Side-chain replacements in an antibody Fv against a J domain-containing protein

The target was a J domain-containing protein: MERAQRLSKASTRRDYFKILGLTRGANKKDVLKAYRKLAAEYHPDRFTSEAEKREAEKKFIDITAAKEVLTDQGTSKMANI

The starting Fv, with each chain numbered sequentially as shown: VH: EVQLVESGGGLVQPGGSLRLSCAASGFTSDNDYMHWVRQAPGKGLEWVARIRPSDGYTNYADSVKGRFTISADTSKNTAYLQMNSLRAEDTAVYYCARTDWNTTDGPLLYWGQGTLVTVSS VL: DIQMTQSPSSLSASVGDRVTITCRASQDVSFFLAWYQQKPGKAPKLLIYSADRLQSGVPSRFSGSGSGTDFTLTISSLQPEDFATYYCQQVLKSPWTFGQGTKVEIK

The predicted pose of the binder on its target:
């Protein structure tokens, strides 16, 4: 139903804000600032163990997806890691 | 203060081999990458290879895969570039360079002076 | 591979001029972009990391901007010692490609 669909979309966007450590009131500038901090923190080259590297890559993918959705950039040509 | 000194360059015939060394002093971490970057005469910079000394993790440019091998000896604070099957297009000044993840986000902060490799008949 | 294209390939400018160099990545590299200065016969020197952060000891007339695919290095008031070749490099993923360089000549 349309109502359930709208509520599902709203919940999905709140999950993306949560991924970036933001509240749903954050603007595009806040989204980009949070993304930059997290992307630098989770760069896979910072990590030596394979478990930590894999977790960092997963996090990097998640924060990138959140940034793209919340800034309405659509499909990005972001380089694969 | 971190210092890098390359050695082992010289004149070699096509098909020949050389081993370059990059001796480092003032290191703070084996988790930082040591890179080789080359520059052909009058040309731009070309990334060649890197190694993380702590675990030996490596990456190579396609132009050198299968011919060059990067290695590190952490007890000597030294990285090596073994260059085999050398070609004229490998003629360049070879720089070693190093990251410092404690102060920056992965760029090449420390550079050696370079060592010249000439591949010619 | 991520291609890095600098523009212009060379330029001439006077002392005191504002100089702008651009770097374009073929893929989104976020802010993982560095700028280097190289003088003849010398190794490159890091100027800017993370697209817009000034490396320690680099004069404040140098600045960087941009993210994603489009990046700019600016020299606000060109000095005689700024005659050099400038390179961008993406530091996101292998291979760690450089731009082709921009030669800055002082008139």
């Amino acid at each position: 139903m349309e109502r359930a669909q709208r509520l599902s979309k709203a919940s999905t966007r709140r999950d993306y804000f949560k991924i970036l450590g933001l509240t749903r009131g954050a603007n595009k500038k806040d989204v980009l600032k949070a993304y930059r901090k997290l992307a630098a923190e989770y760069h896979p080259d910072r990590f030596t163990s394979e478990a930590e590297k894999r977790e960092a890559e997963k996090k990097f993918i998640d924060i990138t997806a959140a940034k793209e959705v919340l800034t309405d950039q659509g499909t990005s040509k972001m380089a694969n890691i | 203060e971190v210092q890098l000194v390359e050695s082992g360059g010289g004149l070699v015939q096509p098909g020949g081999s050389l081993r370059l060394s990059c001796a480092a002093s003032g290191f703070t971490s084996d988790n930082d990458y040591m890179h080789w970057v080359r520059q052909a005469p009058g040309k731009g910079l070309e990334w060649v290879a890197r190694i993380r000394p702590s675990d030996g993790y490596t990456n190579y440019a396609d132009s050198v895969k299968g011919r060059f091998t990067i290695s590190a000896d952490t007890s000597k604070n030294t990285a090596y570039l073994q260059m085999n099957s050398l070609r004229a297009e490998d003629t360049a000044v070879y720089y070693c360079a190093r990251t410092d993840w404690n102060t920056t986000d992965g760029p090449l902060l420390y550079w050696g002076q370079g060592t010249l490799v000439t591949v010619s008949s | 591979d991520i291609q890095m294209t600098q523009s212009p390939s060379s330029l001439s400018a006077s002392v005191g001029d504002r100089v702008t160099i651009t770097c374009r990545a073929s893929q989104d590299v976020s802010f993982f972009l560095a700028w280097y200065q190289q003088k003849p016969g010398k190794a490159p020197k890091l100027l800017i990391y993370s697209a817009d952060r000034l490396q320690s000891g680099v004069p404040s007339r140098f600045s960087g901007s941009g993210s994603g695919t489009d990046f700019t290095l600016t020299i606000s008031s060109l000095q005689p010692e700024d005659f050099a070749t400038y390179y961008c490099q993406q530091v996101l993923k292998s291979p760690w490609t450089f731009g082709q360089g921009t030669k800055v000549e002082i008139k």

None of these binders was made or assayed, and all structures and binding effects are predictions.

Trial 1. The starting design received light Q27I, D28R, S30N and F31M. Light Q27 had no stable contact, light D28 lay near the like-charged target E68, light S30 hydrogen-bonded to target Y35, and light F31 rested against target Y35, R36 and A39. The variant was a poorer predicted binder and was dropped. Light R28 formed a salt bridge with target E68 and light M31 kept the old ring's partners, but light N30 only grazed target Y35, and light F32 left target A40. The lost hydrogen bond and altered packing may have outweighed the new charge pair.

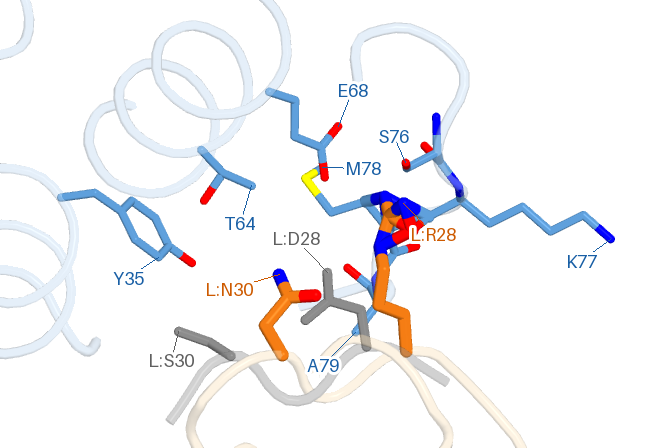
Light D28R and S30N near target Y35, T64, E68 and K77, with old side chains gray, new ones orange and target residues blue. The close-ups each come from a single predicted structure, whose polar contacts are dashed; some don't hold up in repeat predictions, and the text doesn't count them.

Trial 2. Heavy D105E was combined with light F31Y, S50D and R53S. Heavy D105 had brushed target A40 and R46, while all three light residues bordered target R36, light S50 through a backbone hydrogen bond. The set was predicted to diminish binding greatly, leaving the starting design as the running best. No reliable pose emerged, so it was unclear why charges that seemed to suit target R36 accompanied such a loss.

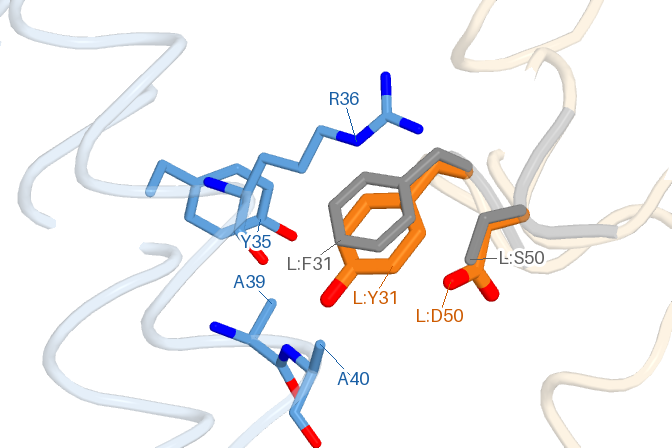
Light F31Y and S50D overlaid on the earlier pose, beside target Y35, R36 and A39.

Trial 3. Heavy Y33S came with light Q27F, F31V and S50N. Heavy Y33 had leaned on target D45, and light F31 and S50 had engaged the helix bearing target R36. This variant was predicted to bind far more weakly and was discarded. It could not be placed with confidence, possibly because an aromatic contact had been removed from each chain.

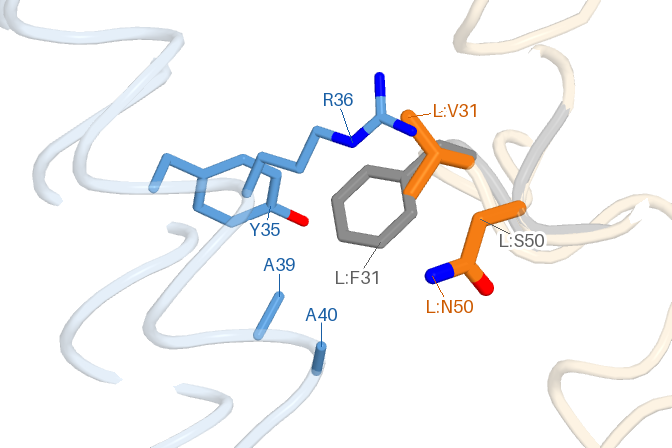
Light F31V and S50N overlaid on the earlier pose, near target Y35, R36 and A39.

Trial 4. The replacements were heavy Y33W, D55A and N102D, with light W96L. Heavy Y33 lay against target D45, which light W96 only skimmed; heavy D55 grazed target T48, and heavy N102 had no regular partner. Together they were predicted to improve binding, and the variant became the running best. Heavy W33 kept the packing and added a hydrogen bond to the backbone of target D45. Heavy A55 settled against target T48, while heavy D102 and light L96 made no lasting contact. Nearby, heavy R52 gained a bond to the backbone of target R46, and heavy Y57 traded its bond to target K53 for packing and a backbone bond at target T48. A closer fit along this stretch probably helped, though no single replacement could be credited.

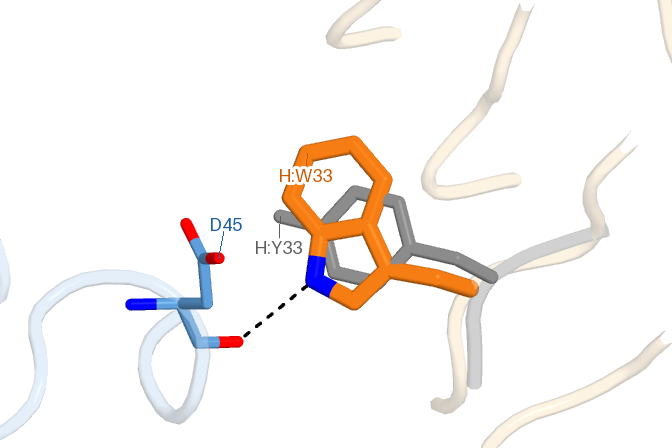
Heavy Y33W beside target D45.

Trial 5. Light F32E alone replaced a ring nestled among target A39, A40, H43 and F60. It was predicted to impair binding severely and was not kept. No dependable pose was found. A carboxylate is costly to strip of water, and it probably could not substitute for phenylalanine in this largely nonpolar patch.

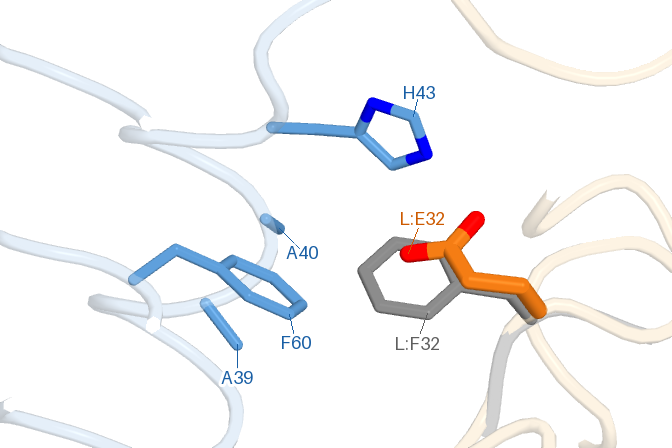
Light F32E overlaid on the earlier pose, among target A39, A40, H43 and F60.

Trial 6. Heavy R52M and S54L accompanied light S50T and V91D. Heavy R52 had hydrogen-bonded to the backbone of target D45 and R46, and light S50 had its backbone bond with target R36. Heavy S54 and light V91 lightly touched target T48 and H43, respectively. The result was a much poorer predicted binder, and the running best stood. Without a trustworthy pose the cause remained open, although a new charge near target H43 may have been hard to accommodate.

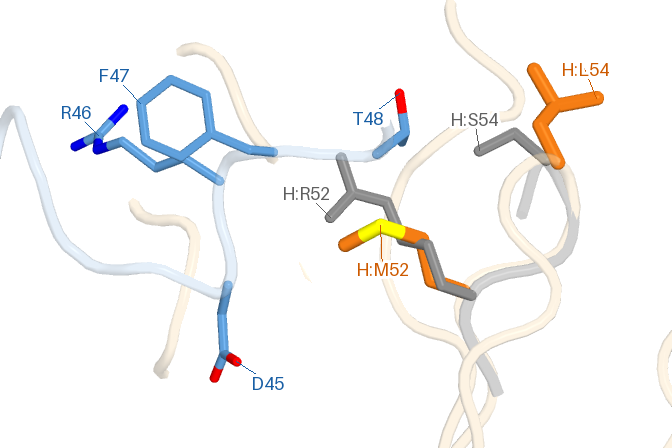
Heavy R52M and S54L overlaid on the earlier pose, along target D45 to T48.

Trial 7. Heavy D32E lengthened an acidic side chain that had no steady contact with the target. The replacement was predicted to boost binding and was carried forward. The glutamate found no target partner either, so the contacts did not explain the gain.

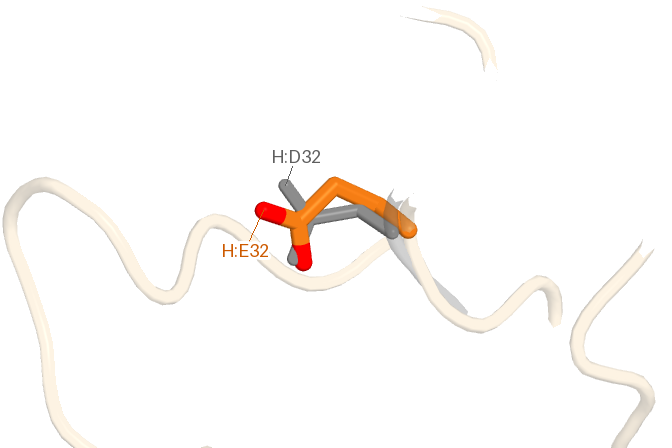
Heavy D32E, with no target residue near enough to draw.

Trial 8. Heavy N31H, R52Y, S54Y and Y57W altered four residues around target T48. Heavy N31 and S54 had only brushed it, whereas heavy R52 bonded to the target backbone at D45 and R46, and heavy Y57 to target T48 and E50. The variant was predicted to bind much more weakly and was set aside. Its placement was uncertain; so many bulky rings may have crowded the target loop.

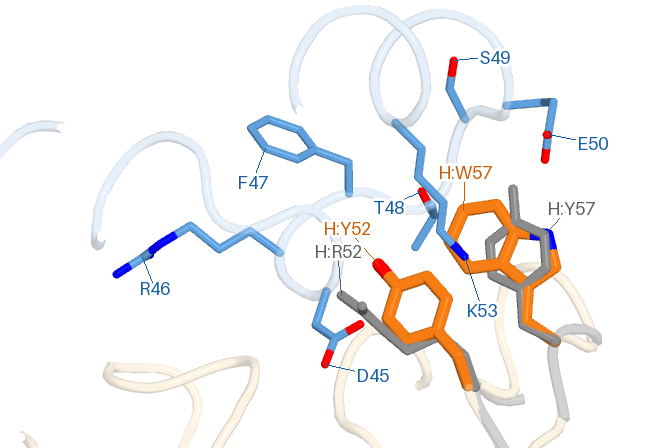
Heavy Y57W and R52Y overlaid on the earlier pose, near target D45, R46, T48 and E50.

Trial 9. Heavy N31Q, W101Q and T104A were joined by light F31Q. Heavy W101 had covered target H43, D45 and R46, and light F31 target Y35 and R36; the other two made only glancing contacts. These replacements were predicted to diminish binding sharply and were dropped. No convincing pose resulted, plausibly because flexible, polar glutamines could not supply the broad surfaces of two aromatic side chains.

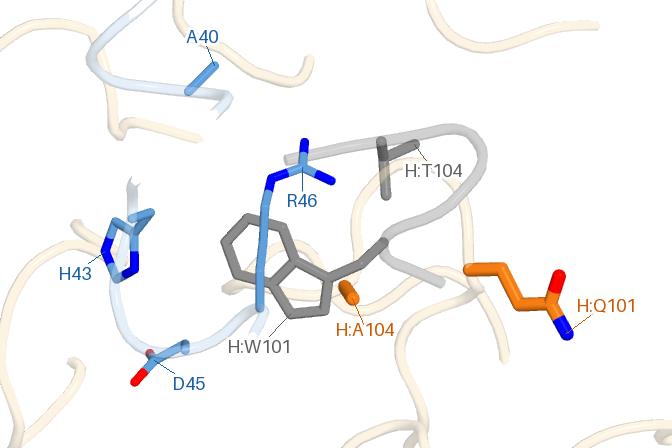
Heavy W101Q and T104A overlaid on the earlier pose, beside target H43, D45 and R46.

Trial 10. Heavy D30S, R52N, P107A and L108I were made together. Only heavy R52 had engaged the target steadily, bonding to its backbone at D45 and R46 and lying against its T48. The variant was predicted to bind more tightly and became the running best. Heavy N52 kept only faint contact with target D45 and T48, heavy Y57 lost its bond to the backbone of target E50, and light F32 left target A40. However, heavy N31 now packed against target T48, and heavy D102, introduced in trial 4, formed a salt bridge with target R46. The loops may have shifted to allow that charge pair, but the replacement responsible was not isolated.

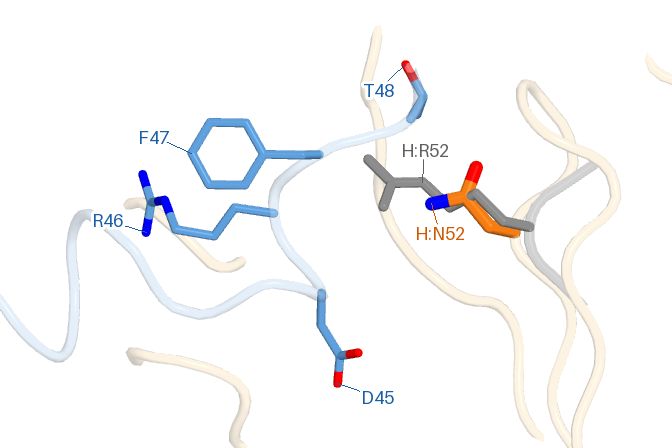
Heavy R52N beside target D45, R46, F47 and T48.

Trial 11. Heavy N31K and D102P were paired with light S30M and L92F. Heavy N31 had touched target T48, heavy D102 had paired with target R46, light S30 had bonded to target Y35, and light L92 had met target H43 and F60. The combination was a far poorer predicted binder and was not retained. Heavy K31 and light F92 preserved the earlier contacts, and light M30 lay against target Y35, F60 and T64 without the hydrogen bond. Target R46 lost both its salt bridge and its backbone bond with heavy W101. Extra nonpolar contact apparently did not repay these polar losses.

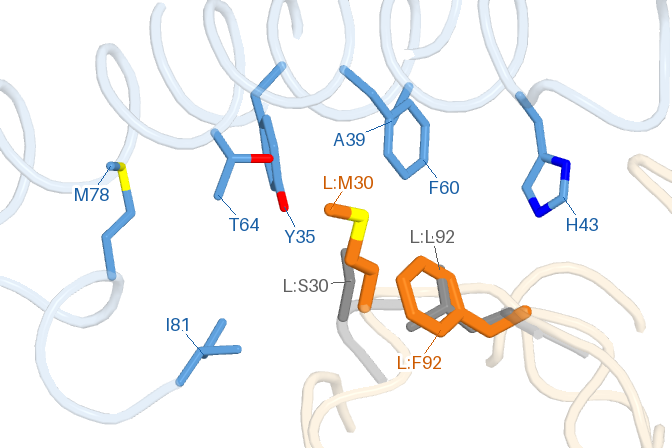
Light S30M and L92F near target Y35, H43, F60 and T64.

Trial 12. Light F32I exchanged the ring touching target A39, H43 and F60 for a branched aliphatic group. This was predicted to impair binding greatly, so the phenylalanine stayed. Light I32 reached target H43 and F60 but not A39. The backbone bond with target H43 passed from light L92 to light V91, and heavy D102 lost its salt bridge. Hydrophobicity alone seemed insufficient here; the ring's reach and flat shape may have helped seat both chains.

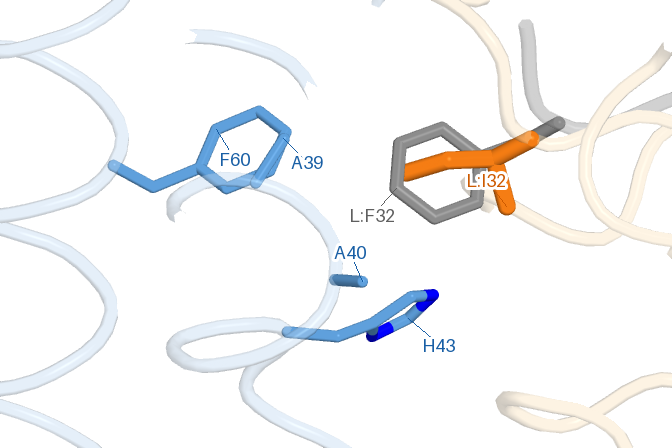
Light F32I among target A39, A40, H43 and F60.

Trial 13. Light K93R changed a basic residue that had no persistent target contact. Predicted binding was essentially unchanged, and the running best kept its lysine. The arginine also went unpartnered, consistent with a conservative change outside the contact surface.

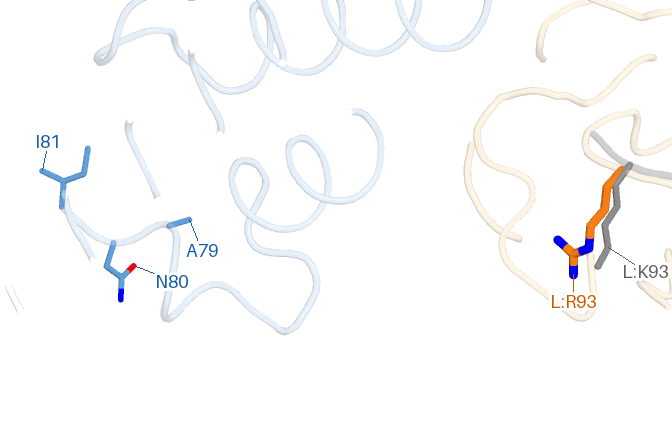
Light K93R near target A79, N80 and I81.

Trial 14. Heavy S54R was tried with light F32L, S50P and D52T. Heavy S54 had rested on target T48 and light F32 on target A39, H43 and F60. Light S50 and D52 had held target R36 by a backbone bond and a salt bridge, respectively. The variant was predicted to bind far more weakly and was discarded. It adopted a different pose, with light L32 on target I61 and T64, light P50 grazing target R54, E57 and I61, and the other two disengaged. Losing both the ring and the salt bridge may have released the original site.

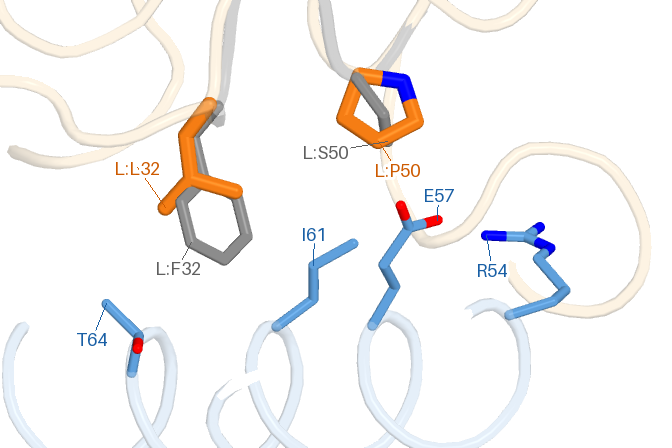
Light F32L and S50P near target R54, E57, I61 and T64, with the old binder overlaid on the new pose.

Trial 15. Heavy R50I and A55L came with light F31Y and S50Y. Heavy R50 had formed a salt bridge with target D45, and heavy A55 had fitted against target T48. Light F31 had spanned target Y35, R36, A39 and A40, beside the bond from light S50 to target R36. The set was predicted to diminish binding markedly, and the running best stood. No pose was reliable; the missing salt bridge and the enlargement of two small residues were both plausible causes.

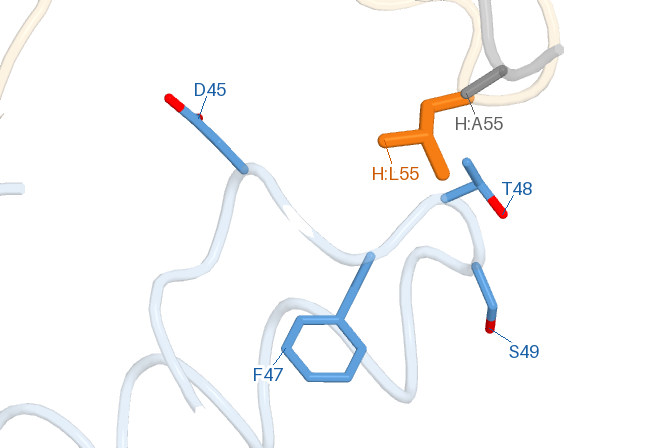
Heavy A55L overlaid on the earlier pose, near target F47, T48 and S49.

Trial 16. Heavy R50S accompanied light D28P, F32W and L92I. Heavy R50 had paired with target D45, light D28 had sat near target E68, and light F32 and L92 had shared target H43 and F60. A much poorer predicted binder resulted and was dropped. Its position on the target was unresolved. As in trial 15, the charge partner of target D45 was gone, and tryptophan may also have been too large at light position 32.

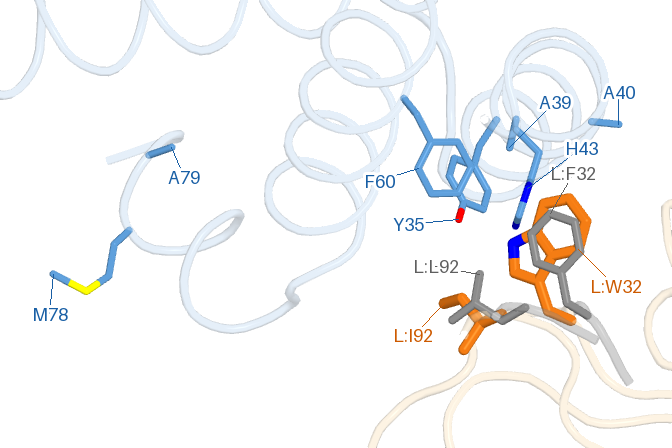
Light F32W and L92I near target A39, A40, H43 and F60.

Trial 17. Light F31Y added a hydroxyl to the ring lying across target Y35, R36, A39 and A40. The variant was predicted to bind about equally well and was not adopted. Light Y31 retained target Y35 and R36, while light F32 picked up target A40 and light S50 gained a hydrogen bond to target R36. These shifts seemed to balance, suggesting that this replacement alone did not account for the losses in trials 2 and 15.

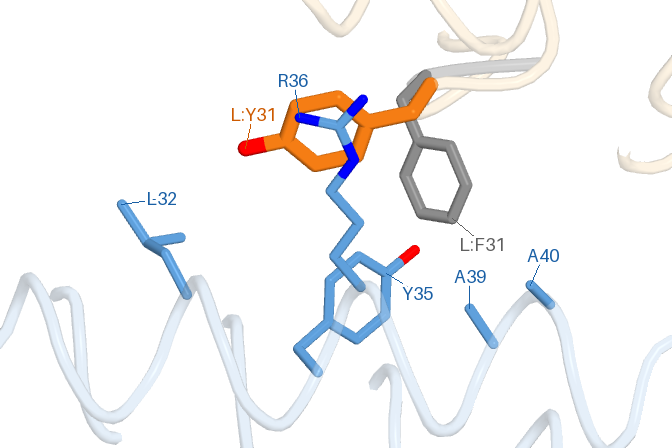
Light F31Y beside target Y35, R36, A39 and A40.

The best design overall came from trial 10 and was predicted to bind far more tightly than the start. It carried heavy D30S, D32E, Y33W, R52N, D55A, N102D, P107A and L108I, together with light W96L.

Its sequence was: VH: EVQLVESGGGLVQPGGSLRLSCAASGFTSSNEWMHWVRQAPGKGLEWVARINPSAGYTNYADSVKGRFTISADTSKNTAYLQMNSLRAEDTAVYYCARTDWDTTDGAILYWGQGTLVTVSS VL: DIQMTQSPSSLSASVGDRVTITCRASQDVSFFLAWYQQKPGKAPKLLIYSADRLQSGVPSRFSGSGSGTDFTLTISSLQPEDFATYYCQQVLKSPLTFGQGTKVEIK

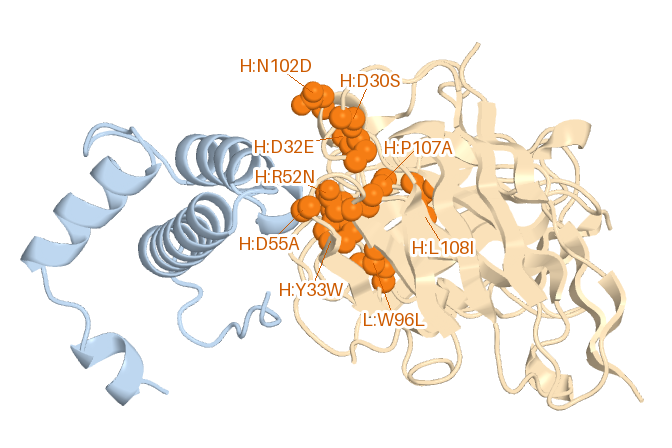
The final complex, with the target pale blue, the binder pale orange and side chains that differ from the start as orange spheres.

Against this target, the predictions most clearly favored phenylalanine at light position 32, facing target A39, H43 and F60, where glutamate and isoleucine were each very costly. Light position 31 accepted phenylalanine or tyrosine against target Y35 and R36. Around these rings, the favored design kept the hydrogen bond from light S30 to target Y35, the small light S50 and acidic light D52 at target R36, and light L92 at target H43 and F60.

On the heavy chain, the predictions favored complementary charges, with heavy R50 opposite target D45 and heavy D102 opposite target R46, flanked by the broad rings of heavy W33 and W101. Target T48 was best surrounded by the compact heavy N31, S54 and A55 and the hydrogen-bonding heavy Y57, while arginine at heavy position 52 was dispensable. Apart from light positions 31 and 32, these preferences rested on grouped replacements and were less certain. The predictions argued against stripping out the contacting aromatic rings, breaking the salt bridges, or adding bulk around target T48.